Antibody edits against ComFB

The target is late competence development protein ComFB from Oceanospirillales, possibly a single domain of it: MTIEADIKNFYENLVVEELYQKNQQQLFETSELEDIACVALNHLPPRYYRHSVDMAFYLSRQELGEMRKKVEEAVEIGIKVVSEKKR

The starting binder is an antibody Fv: VH: QVQLVQSGGGLVQPGGSLRVSCAASGFDLKHAVMDWVRQAPGKGFEWVGRSNPKAIPFTTEYAASVRGRFTISRHTSEDLLYLELNTVKTEDTAVYFCARAGYELTLKKIIYHAFDIWGQGTMVTVSS VL: DIQMTQSPSSVSASVGDRVIITCRASQGISKELAWYQQKPGRAPRLLIYDASILFSGVPSRFSGRGSGTEFTLTINSLQPEDFATYYCQQYESSPPTFGGGTKVEIK

Predicted starting complex, target first:
């Protein structure tokens, strides 16, 4: 049985958002972005929602700000890991 | 408390220009997808355009009926969204609403959702 | 552009009635459909998104169903505050498009 059809981790959205910003110079291919995302998500706590794509409506401005700071740090770790593998 | 408060509007002659403003509170405008939607008197809704968040770096999209005449812009340090109406026509007469759209990001695209917060509307009348 | 067709264009009903509003899309939109309520002189209010999910603060007498091209909004036991115009809207593709509206008025 799977339950992921109606469940999403909100940190996935924030990680992708950060990757869009970090990859504006197109330094990474899609597969590398996926690897970075995996590393980043493994350094973030779970934040699951049922049925919701409007997560920003439920979270406060302050809570979102704190989550984005955690994501920025986690993505930097992911970039380092993936960049070291390219050597 | 999340809200959108609009200002501006009024009477403008055909060919003229006007700016409508939308002030956000309770959320960060730079992270939001923001749309303009209009409603002619006694009519339904017509989408006008969209401003994407900072991560898609504030790119915009316009309805064919207004492309080249209207401009959406932001003052994100003050949480303000603008719609500039230029070279206006009588058919541009409407109540203009700003609205926040939900959205998801994937590595390949942005997926838009429903409008969860609406401004109160601003009447723009184009008349000789 | 995806055309959205609402029916009926108006309905006369009494308090306590069950009201059903239909929305059809010119092509498949999966479940990417919202319902809005608008009272005269006011902004629309989101009622339902993703065809069937009730928005925060919306009474449970409102329900939605449908997928693909055919969608319904149901108001069980109509209340005095429910007399308004109702609009569907697809967000599957750009531009977002709206139905023509259904005015629910007192009989």
């Amino acid at each position: 049985m799977t339950i992921e059809a109606d469940i999403k981790n909100f940190y996935e959205n924030l990680v992708v958002e950060e990757l869009y910003q970090k990859n504006q110079q197109q330094l990474f291919e899609t597969s590398e972005l996926e690897d970075i995302a995996c590393v980043a998500l493994n350094h973030l706590p779970p934040r699951y929602y049922r049925h919701s794509v409007d997560m920003a409506f439920y979270l406060s401005r302050q809570e979102l700000g704190e989550m984005r700071k955690k994501v920025e740090e986690a993505v930097e770790i992911g970039i380092k890991v993936v960049s070291e593998k390219k050597r | 408390q999340v809200q959108l408060v609009q200002s501006g509007g009024g009477l403008v002659q055909p060919g003229g220009s006007l700016r409508v403003s939308c002030a956000a509170s309770g959320f960060d405008l730079k992270h939001a997808v923001m749309d303009w939607v209009r409603q002619a008197p006694g009519k339904g809704f017509e989408w006008v355009g969209r401003s994407n968040p900072k991560a898609i770096p504030f790119t915009t999209e316009y309805a064919a009926s207004v492309r080249g005449r209207f401009t959406i812009s932001r003052h994100t340090s003050e949480d303000l969204l603008y719609l500039e109406l230029n070279t206006v026509k009588t058919e541009d007469t409407a109540v203009y609403f700003c609205a926040r759209a939900g959205y998801e990001l994937t590595l390949k695209k942005i997926i838009y959702h429903a409008f969860d917060i609406w401004g109160q509307g601003t009447m723009v009348t184009v008349s000789s | 552009d995806i055309q959205m067709t609402q029916s009926p264009s108006s309905v006369s009903a009494s308090v306590g009635d069950r009201v059903i509003i239909t929305c059809r899309a010119s092509q498949g939109i999966s479940k990417e459909l919202a319902w809005y309520q608008q009272k005269p002189g006011r902004a629309p209010r989101l009622l339902i998104y993703d065809a069937s999910i009730l928005f925060s603060g919306v009474p449970s007498r409102f329900s939605g169903r449908g997928s693909g091209t055919e969608f319904t909004l149901t108001i069980n036991s109509l209340q005095p505050e429910d007399f308004a115009t109702y609009y569907c809207q697809q967000y599957e593709s750009s531009p977002p498009t709206f139905g023509g509206g259904t005015k629910v008025e007192i009989k």

The site is largely helical. Heavy-chain loops meet the target around Val16, Glu17, Tyr20, Leu33 and Glu34 and extend to Lys8, Arg61 and Arg68, while the light chain lies near His51 and Phe57. Binder residues are marked HC or LC for heavy or light chain, and unmarked residues are the target's. Numbering is sequential along each chain.

Every structure here, and every verdict on binding, comes from computation rather than measurement. Each variant is built from and compared with the best design so far, the incumbent.

What happens if we change HC aspartate 28 to tyrosine and LC isoleucine 53 to serine? The aspartate, in CDR-H1, forms a salt bridge with Arg61, and the isoleucine, in CDR-L2, rests against His51.

Prediction: binding is far weaker. The variant has no reliable modelled position on the target. Giving up a charge pair and a nonpolar contact together may be too costly.

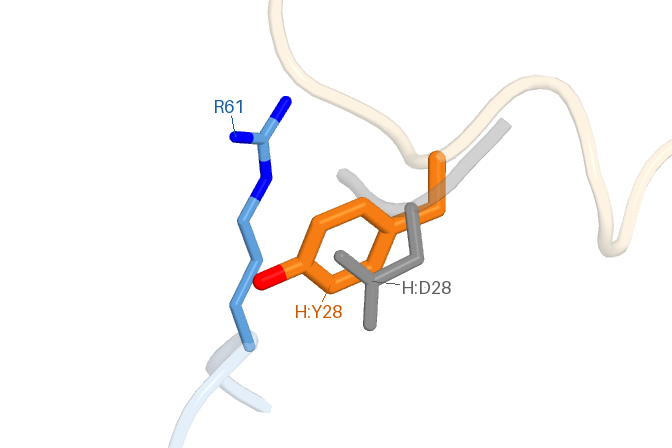
HC aspartate 28 to tyrosine beside Arg61, with the old side chain gray, the new one orange and target residues blue. Each close-up shows one of several predicted models, with close polar atoms joined by dashes; some don't hold up in repeat predictions, and the text doesn't count them.

How about HC histidine 31 to aspartate with LC phenylalanine 55 to valine? The CDR-H1 histidine lies against Arg68, and the CDR-L2 phenylalanine against Phe57.

Prediction: much weaker binding, again without a trustworthy pose. Aspartate might suit Arg68 but repel nearby Glu17, and valine offers Phe57 less surface than a ring does.

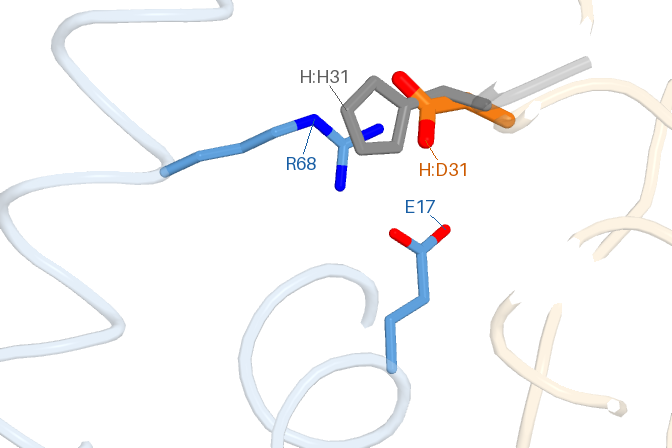
HC histidine 31 to aspartate, with Glu17 and Arg68.

What follows from HC alanine 55 to valine and HC leucine 107 to histidine? The CDR-H2 alanine skims Glu17, Tyr20, Gln21 and Gln24. The CDR-H3 leucine nestles among Val16, Leu33 and Glu34.

Prediction: the variant binds more weakly. Valine remains peripheral, while histidine hydrogen-bonds to Glu34 but lets go of Val16 and Leu33. A polar bond seems a poor exchange for that hydrophobic contact.

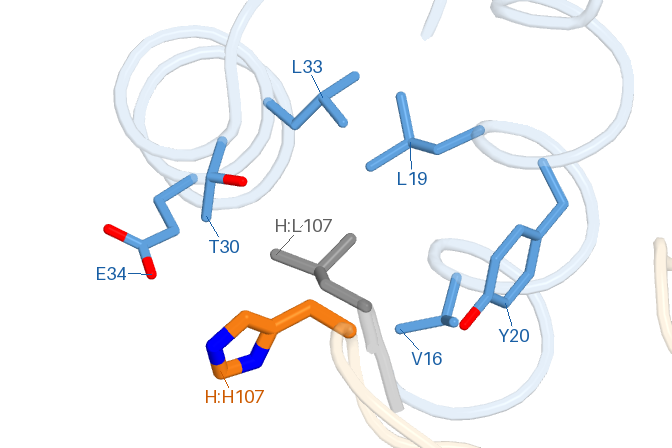
HC leucine 107 to histidine, with Val16, Tyr20, Leu33 and Glu34.

Suppose we take HC leucine 107 to alanine and HC isoleucine 117 to threonine? The leucine occupies the Val16 and Leu33 patch, and the isoleucine, also in CDR-H3, meets Phe57.

Prediction: binding weakens. Alanine only brushes Val16 and Tyr20, and threonine keeps no lasting contact. Both edits strip away nonpolar surface, so either could be responsible.

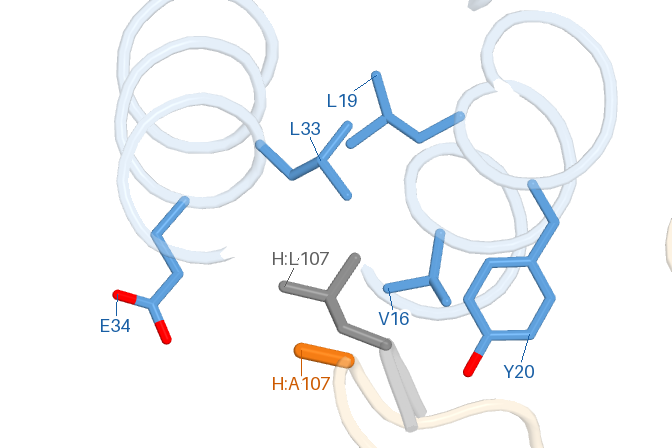
HC leucine 107 to alanine, with Val16, Tyr20, Leu33 and Glu34.

And HC proline 53 to isoleucine with HC leucine 107 to phenylalanine? The CDR-H2 proline has no regular target partner, while the leucine has Val16, Leu33 and Glu34.

Prediction: binding is stronger, and both edits enter the incumbent. Isoleucine reaches Glu17. Phenylalanine keeps the leucine's partners, adds Leu19 and Ala37, and makes a backbone hydrogen bond to Tyr20. HC His31 also gains hydrogen bonds to Glu17 and Arg68. Fuller packing probably helps, though neither edit can claim the credit alone.

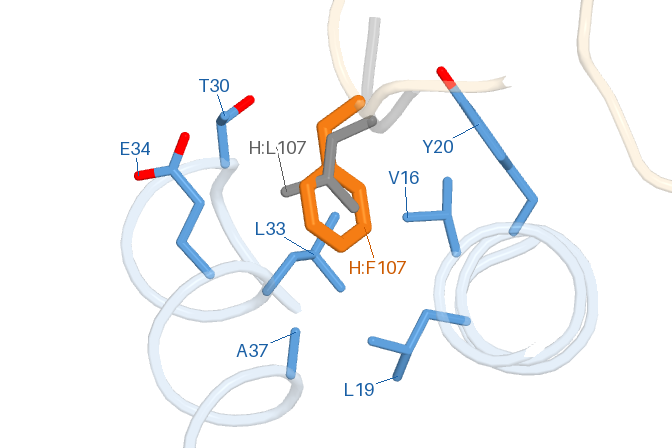
HC leucine 107 to phenylalanine, with Val16, Leu19, Leu33, Glu34 and Ala37.

What if HC phenylalanine 107 to leucine accompanies LC tyrosine 49 to arginine? The phenylalanine spans the patch from Val16 to Ala37, and the framework tyrosine leans on Val53.

Prediction: binding is about the same, and the incumbent stays. Leucine loses Leu19 and Ala37, while arginine forms a salt bridge with Asp54 and a hydrogen bond to the His51 backbone. The effects may cancel, or both may be small.

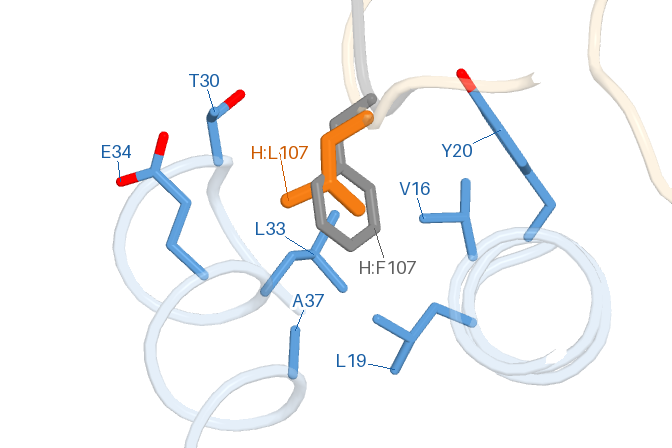
HC phenylalanine 107 to leucine, with Val16, Leu19, Leu33, Glu34 and Ala37.

Where do HC leucine 105 to glycine and LC phenylalanine 55 to leucine take us? The CDR-H3 leucine lies across Val16, Glu17 and Tyr20, and the phenylalanine adjoins Phe57.

Prediction: to far weaker binding, with no dependable pose. Glycine removes a central side chain and may loosen the loop. This variant also shares the loss of the LC Phe55 ring with an earlier sharp decline, so both edits are suspect.

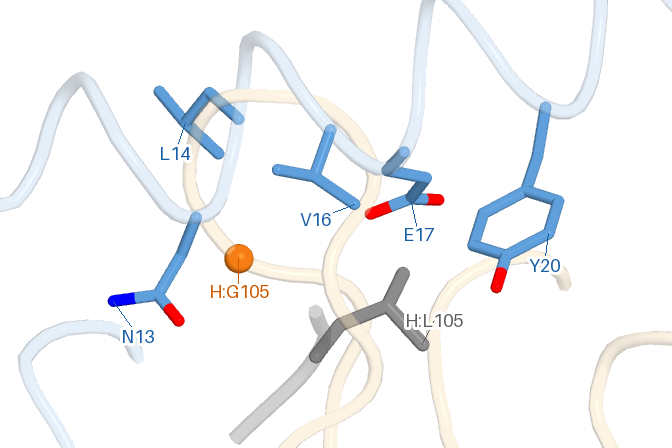
HC leucine 105 to glycine, laid onto the earlier design's pose, with Val16, Glu17 and Tyr20.

What comes of HC isoleucine 56 to proline and LC tyrosine 49 to phenylalanine? The CDR-H2 isoleucine touches Tyr20, and the tyrosine touches Val53.

Prediction: weaker binding. Proline sits against Gln24 instead, phenylalanine shifts to Phe57, and HC Ile53 loses Glu17. Proline's constrained backbone may reshape CDR-H2, although the missing tyrosine hydroxyl could also matter.

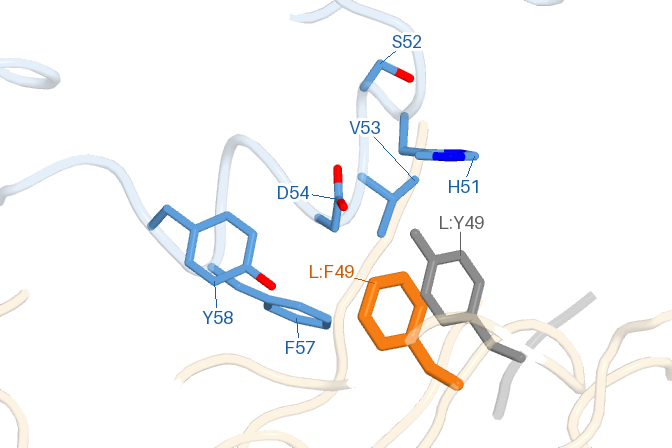
LC tyrosine 49 to phenylalanine, with Val53, Asp54 and Phe57.

How does HC glycine 26 to tyrosine fare alongside LC tyrosine 49 to glutamine? The CDR-H1 glycine grazes Arg61, and the tyrosine rests on Val53.

Prediction: little changes in binding, so the incumbent stands. The new tyrosine hardly engages Arg61, and glutamine trades the Val53 contact for a hydrogen bond to the Ser52 backbone, apparently a fair exchange here.

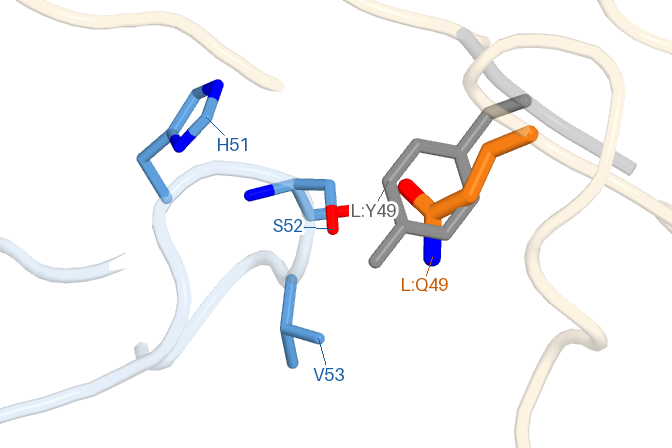
LC tyrosine 49 to glutamine, with His51, Ser52 and Val53.

Now, what about HC phenylalanine 58 to tyrosine and HC aspartate 116 to phenylalanine? The CDR-H2 phenylalanine is only marginally in touch with Tyr20, as is the CDR-H3 aspartate with Phe57.

Prediction: the variant binds more strongly and becomes the incumbent, with both edits. The tyrosine makes no consistent contact, but the new phenylalanine settles against Val53, Ala56 and Phe57. Replacing a charge with a ring beside this hydrophobic surface is the likelier cause, though HC Ala55 also gains a backbone hydrogen bond to Gln24.

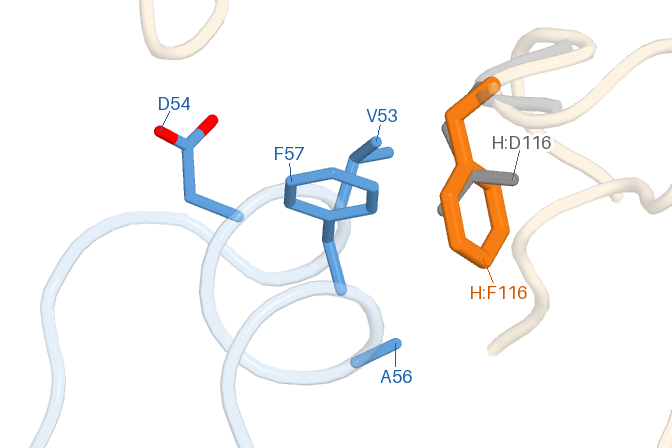
HC aspartate 116 to phenylalanine, with Val53, Ala56 and Phe57.

What should we expect from HC aspartate 28 to glutamate with HC phenylalanine 107 to leucine? The aspartate now only skims Arg61, while the phenylalanine still covers the Val16 patch.

Prediction: binding stays roughly level, and neither edit is kept. The longer glutamate forms a salt bridge with Arg61, and leucine gives up Leu19 and Ala37. Leucine may simply be large enough for this patch.

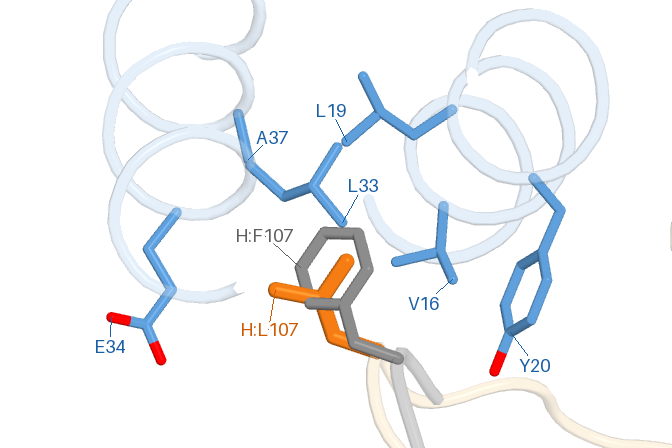
HC phenylalanine 107 to leucine, with Val16, Leu19, Leu33 and Ala37.

How do HC proline 57 to aspartate and HC isoleucine 117 to threonine play out? The CDR-H2 proline lightly touches Gln24, and the isoleucine lies against Phe57.

Prediction: binding is weaker. Aspartate hydrogen-bonds to Gln24, but the HC Ala55 bond to that residue disappears, as does the HC His31 bond to Glu17. Threonine scarcely reaches Phe57. Both variants carrying it decline, which suggests the isoleucine is useful.

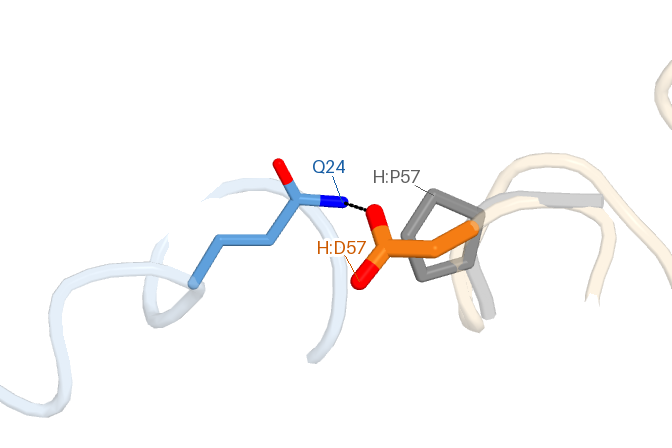
HC proline 57 to aspartate, with Gln24.

What of HC histidine 31 to arginine with LC tyrosine 49 to glutamine? The histidine hydrogen-bonds to Glu17 and Arg68. The tyrosine now contacts Val53 and bonds to both the backbone and side chain of Asp54.

Prediction: a weaker binder results. Arginine makes a salt bridge with Glu17 but brings positive charge close to Arg68, which may spoil the gain. Glutamine keeps Val53 and the Asp54 side chain but loses the backbone bond, so it could cost more than it did earlier.

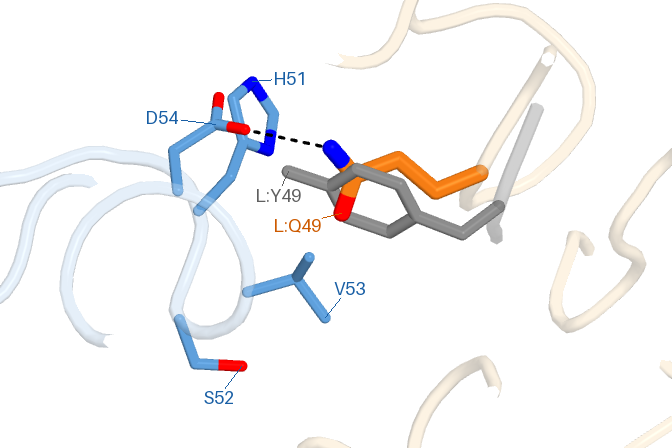
LC tyrosine 49 to glutamine, with Val53 and Asp54.

Suppose the edits are HC aspartate 28 to glycine and HC phenylalanine 107 to valine? The aspartate is on the fringe of Arg61, and the phenylalanine reaches Val16, Leu19, Leu33, Glu34 and Ala37.

Prediction: binding becomes weaker. Glycine stays marginal, and valine retains only Leu33 and Glu34, without the backbone bond to Tyr20. Like alanine, it is probably too short to span the patch.

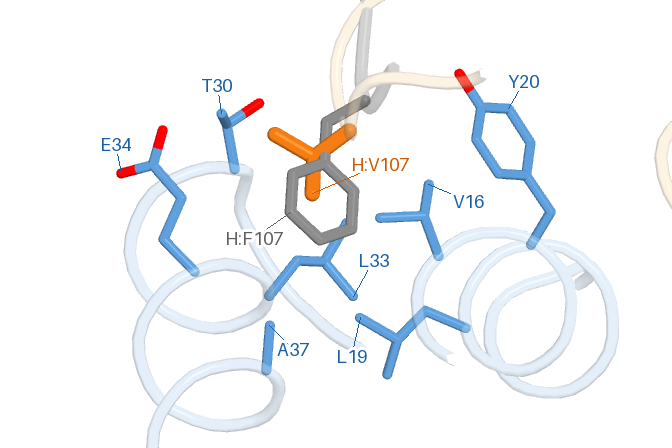
HC phenylalanine 107 to valine, with Val16, Tyr20, Leu33 and Glu34.

What happens with HC isoleucine 56 to leucine and HC glycine 102 to proline? The isoleucine rests against Tyr20, and the CDR-H3 glycine has no steady partner.

Prediction: stronger binding, and both edits pass into the incumbent. Leucine keeps Tyr20, while proline meets Val53 and Ala56. HC Leu105 gains a backbone hydrogen bond to Asn13, and HC His113 bonds to Ser52. Proline plausibly adds nonpolar contact and steadies the loop, though it is not tested alone.

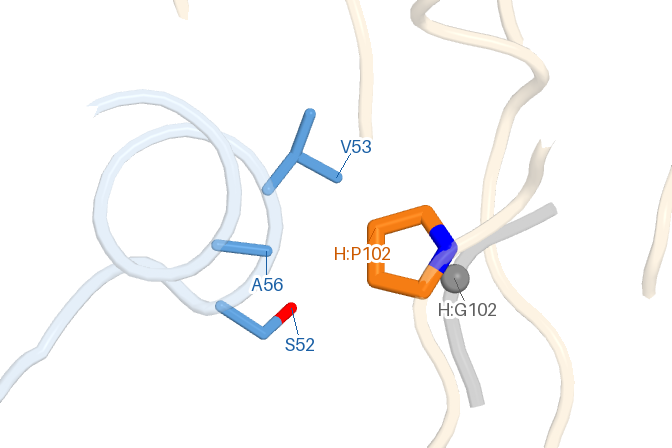
HC glycine 102 to proline, with Ser52, Val53 and Ala56.

On this incumbent, what do HC aspartate 28 to glutamate and HC phenylalanine 107 to leucine do? As before, the aspartate grazes Arg61 and the phenylalanine fills the Val16 patch.

Prediction: binding is essentially unchanged, and the incumbent remains. Glutamate makes no salt bridge this time, leucine holds Leu33, Glu34 and the backbone bond to Tyr20, and HC Asp79 loses its bridge to Arg61. The contacts do not explain why these losses cost so little.

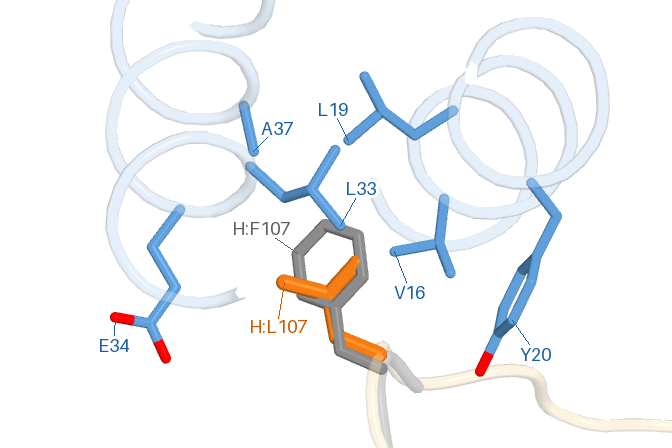
HC phenylalanine 107 to leucine, with Val16, Tyr20, Leu33 and Glu34.

How about HC histidine 31 to glutamine with HC leucine 105 to tyrosine? The histidine links Glu17 and Arg68. The leucine covers Val16, Glu17 and Tyr20, with its backbone bonded to Asn13.

Prediction: binding is much weaker. Glutamine keeps only Arg68. Tyrosine retains the leucine's packing partners but loses the Asn13 bond, and HC Ala55 parts from Glu17 and Gln21. The larger ring may push neighbouring loops out of place.

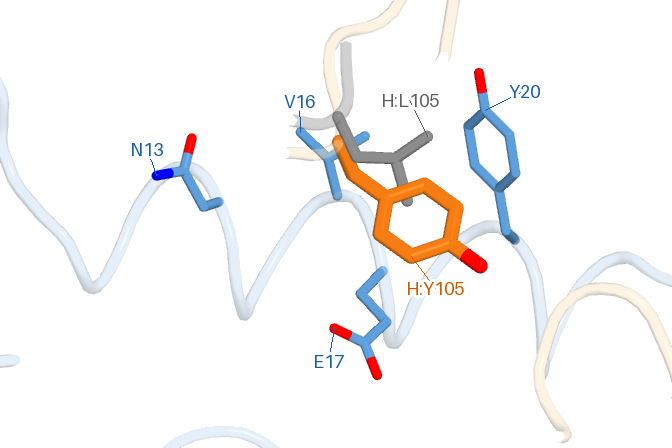
HC leucine 105 to tyrosine, with Asn13, Val16, Glu17 and Tyr20.

And if HC histidine 31 to glutamine is paired with HC histidine 113 to serine? The former bonds to Glu17 and Arg68, while the latter, in CDR-H3, bonds to Ser52 and touches Val53.

Prediction: binding weakens. Glutamine again misses Glu17, serine hardly reaches Ser52 or Val53, and the Asn13 bond and HC Asp79 bridge are lost. The milder decline with the same glutamine suggests that HC Tyr105 does much of the damage in the previous variant.

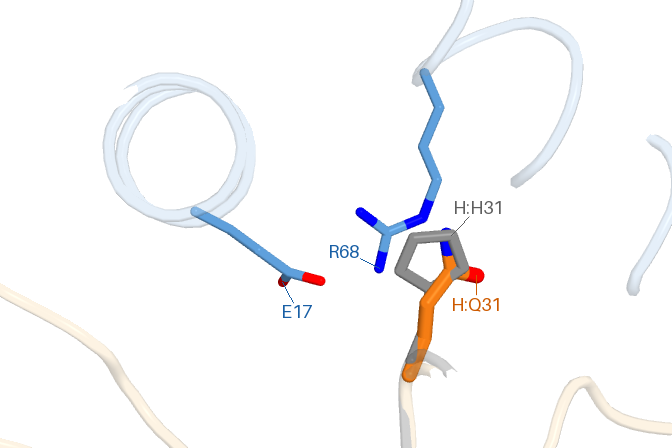
HC histidine 31 to glutamine, with Glu17 and Arg68.

The best design overall carries HC Ile53, Leu56, Tyr58, Pro102, Phe107 and Phe116 on an unchanged light chain. Its modelled interface is confident, and its predicted binding is far stronger than at the start.

Its sequence is: VH: QVQLVQSGGGLVQPGGSLRVSCAASGFDLKHAVMDWVRQAPGKGFEWVGRSNIKALPYTTEYAASVRGRFTISRHTSEDLLYLELNTVKTEDTAVYFCARAPYELTFKKIIYHAFFIWGQGTMVTVSS VL: DIQMTQSPSSVSASVGDRVIITCRASQGISKELAWYQQKPGRAPRLLIYDASILFSGVPSRFSGRGSGTEFTLTINSLQPEDFATYYCQQYESSPPTFGGGTKVEIK

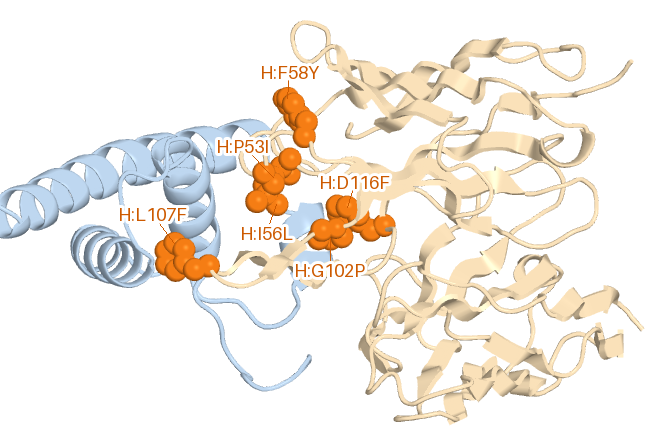
The final complex, with the target pale blue, the binder pale orange and side chains that differ from the start as orange spheres.

So what does ComFB want from a binder? Since edits come in pairs, single-position preferences are inferences, but the predictions favor covering two hydrophobic surfaces. Around Val16, Tyr20 and Leu33, they favor leucine at HC 105, phenylalanine or leucine at HC 107, and an aliphatic side chain at HC 56. Around Val53, Ala56 and Phe57, they favor HC Pro102, HC Phe116, HC Ile117 and LC Phe55.

Among polar contacts, they favor HC His31 between the opposite charges of Glu17 and Arg68, and HC His113 beside Ser52. LC 49 seems more flexible, provided it can donate a hydrogen bond. The predictions argue against small or polar residues on the hydrophobic surfaces, glycine or tyrosine at HC 105, proline at HC 56 and either charge at HC 31. In none of these variants does a new salt bridge bring stronger predicted binding.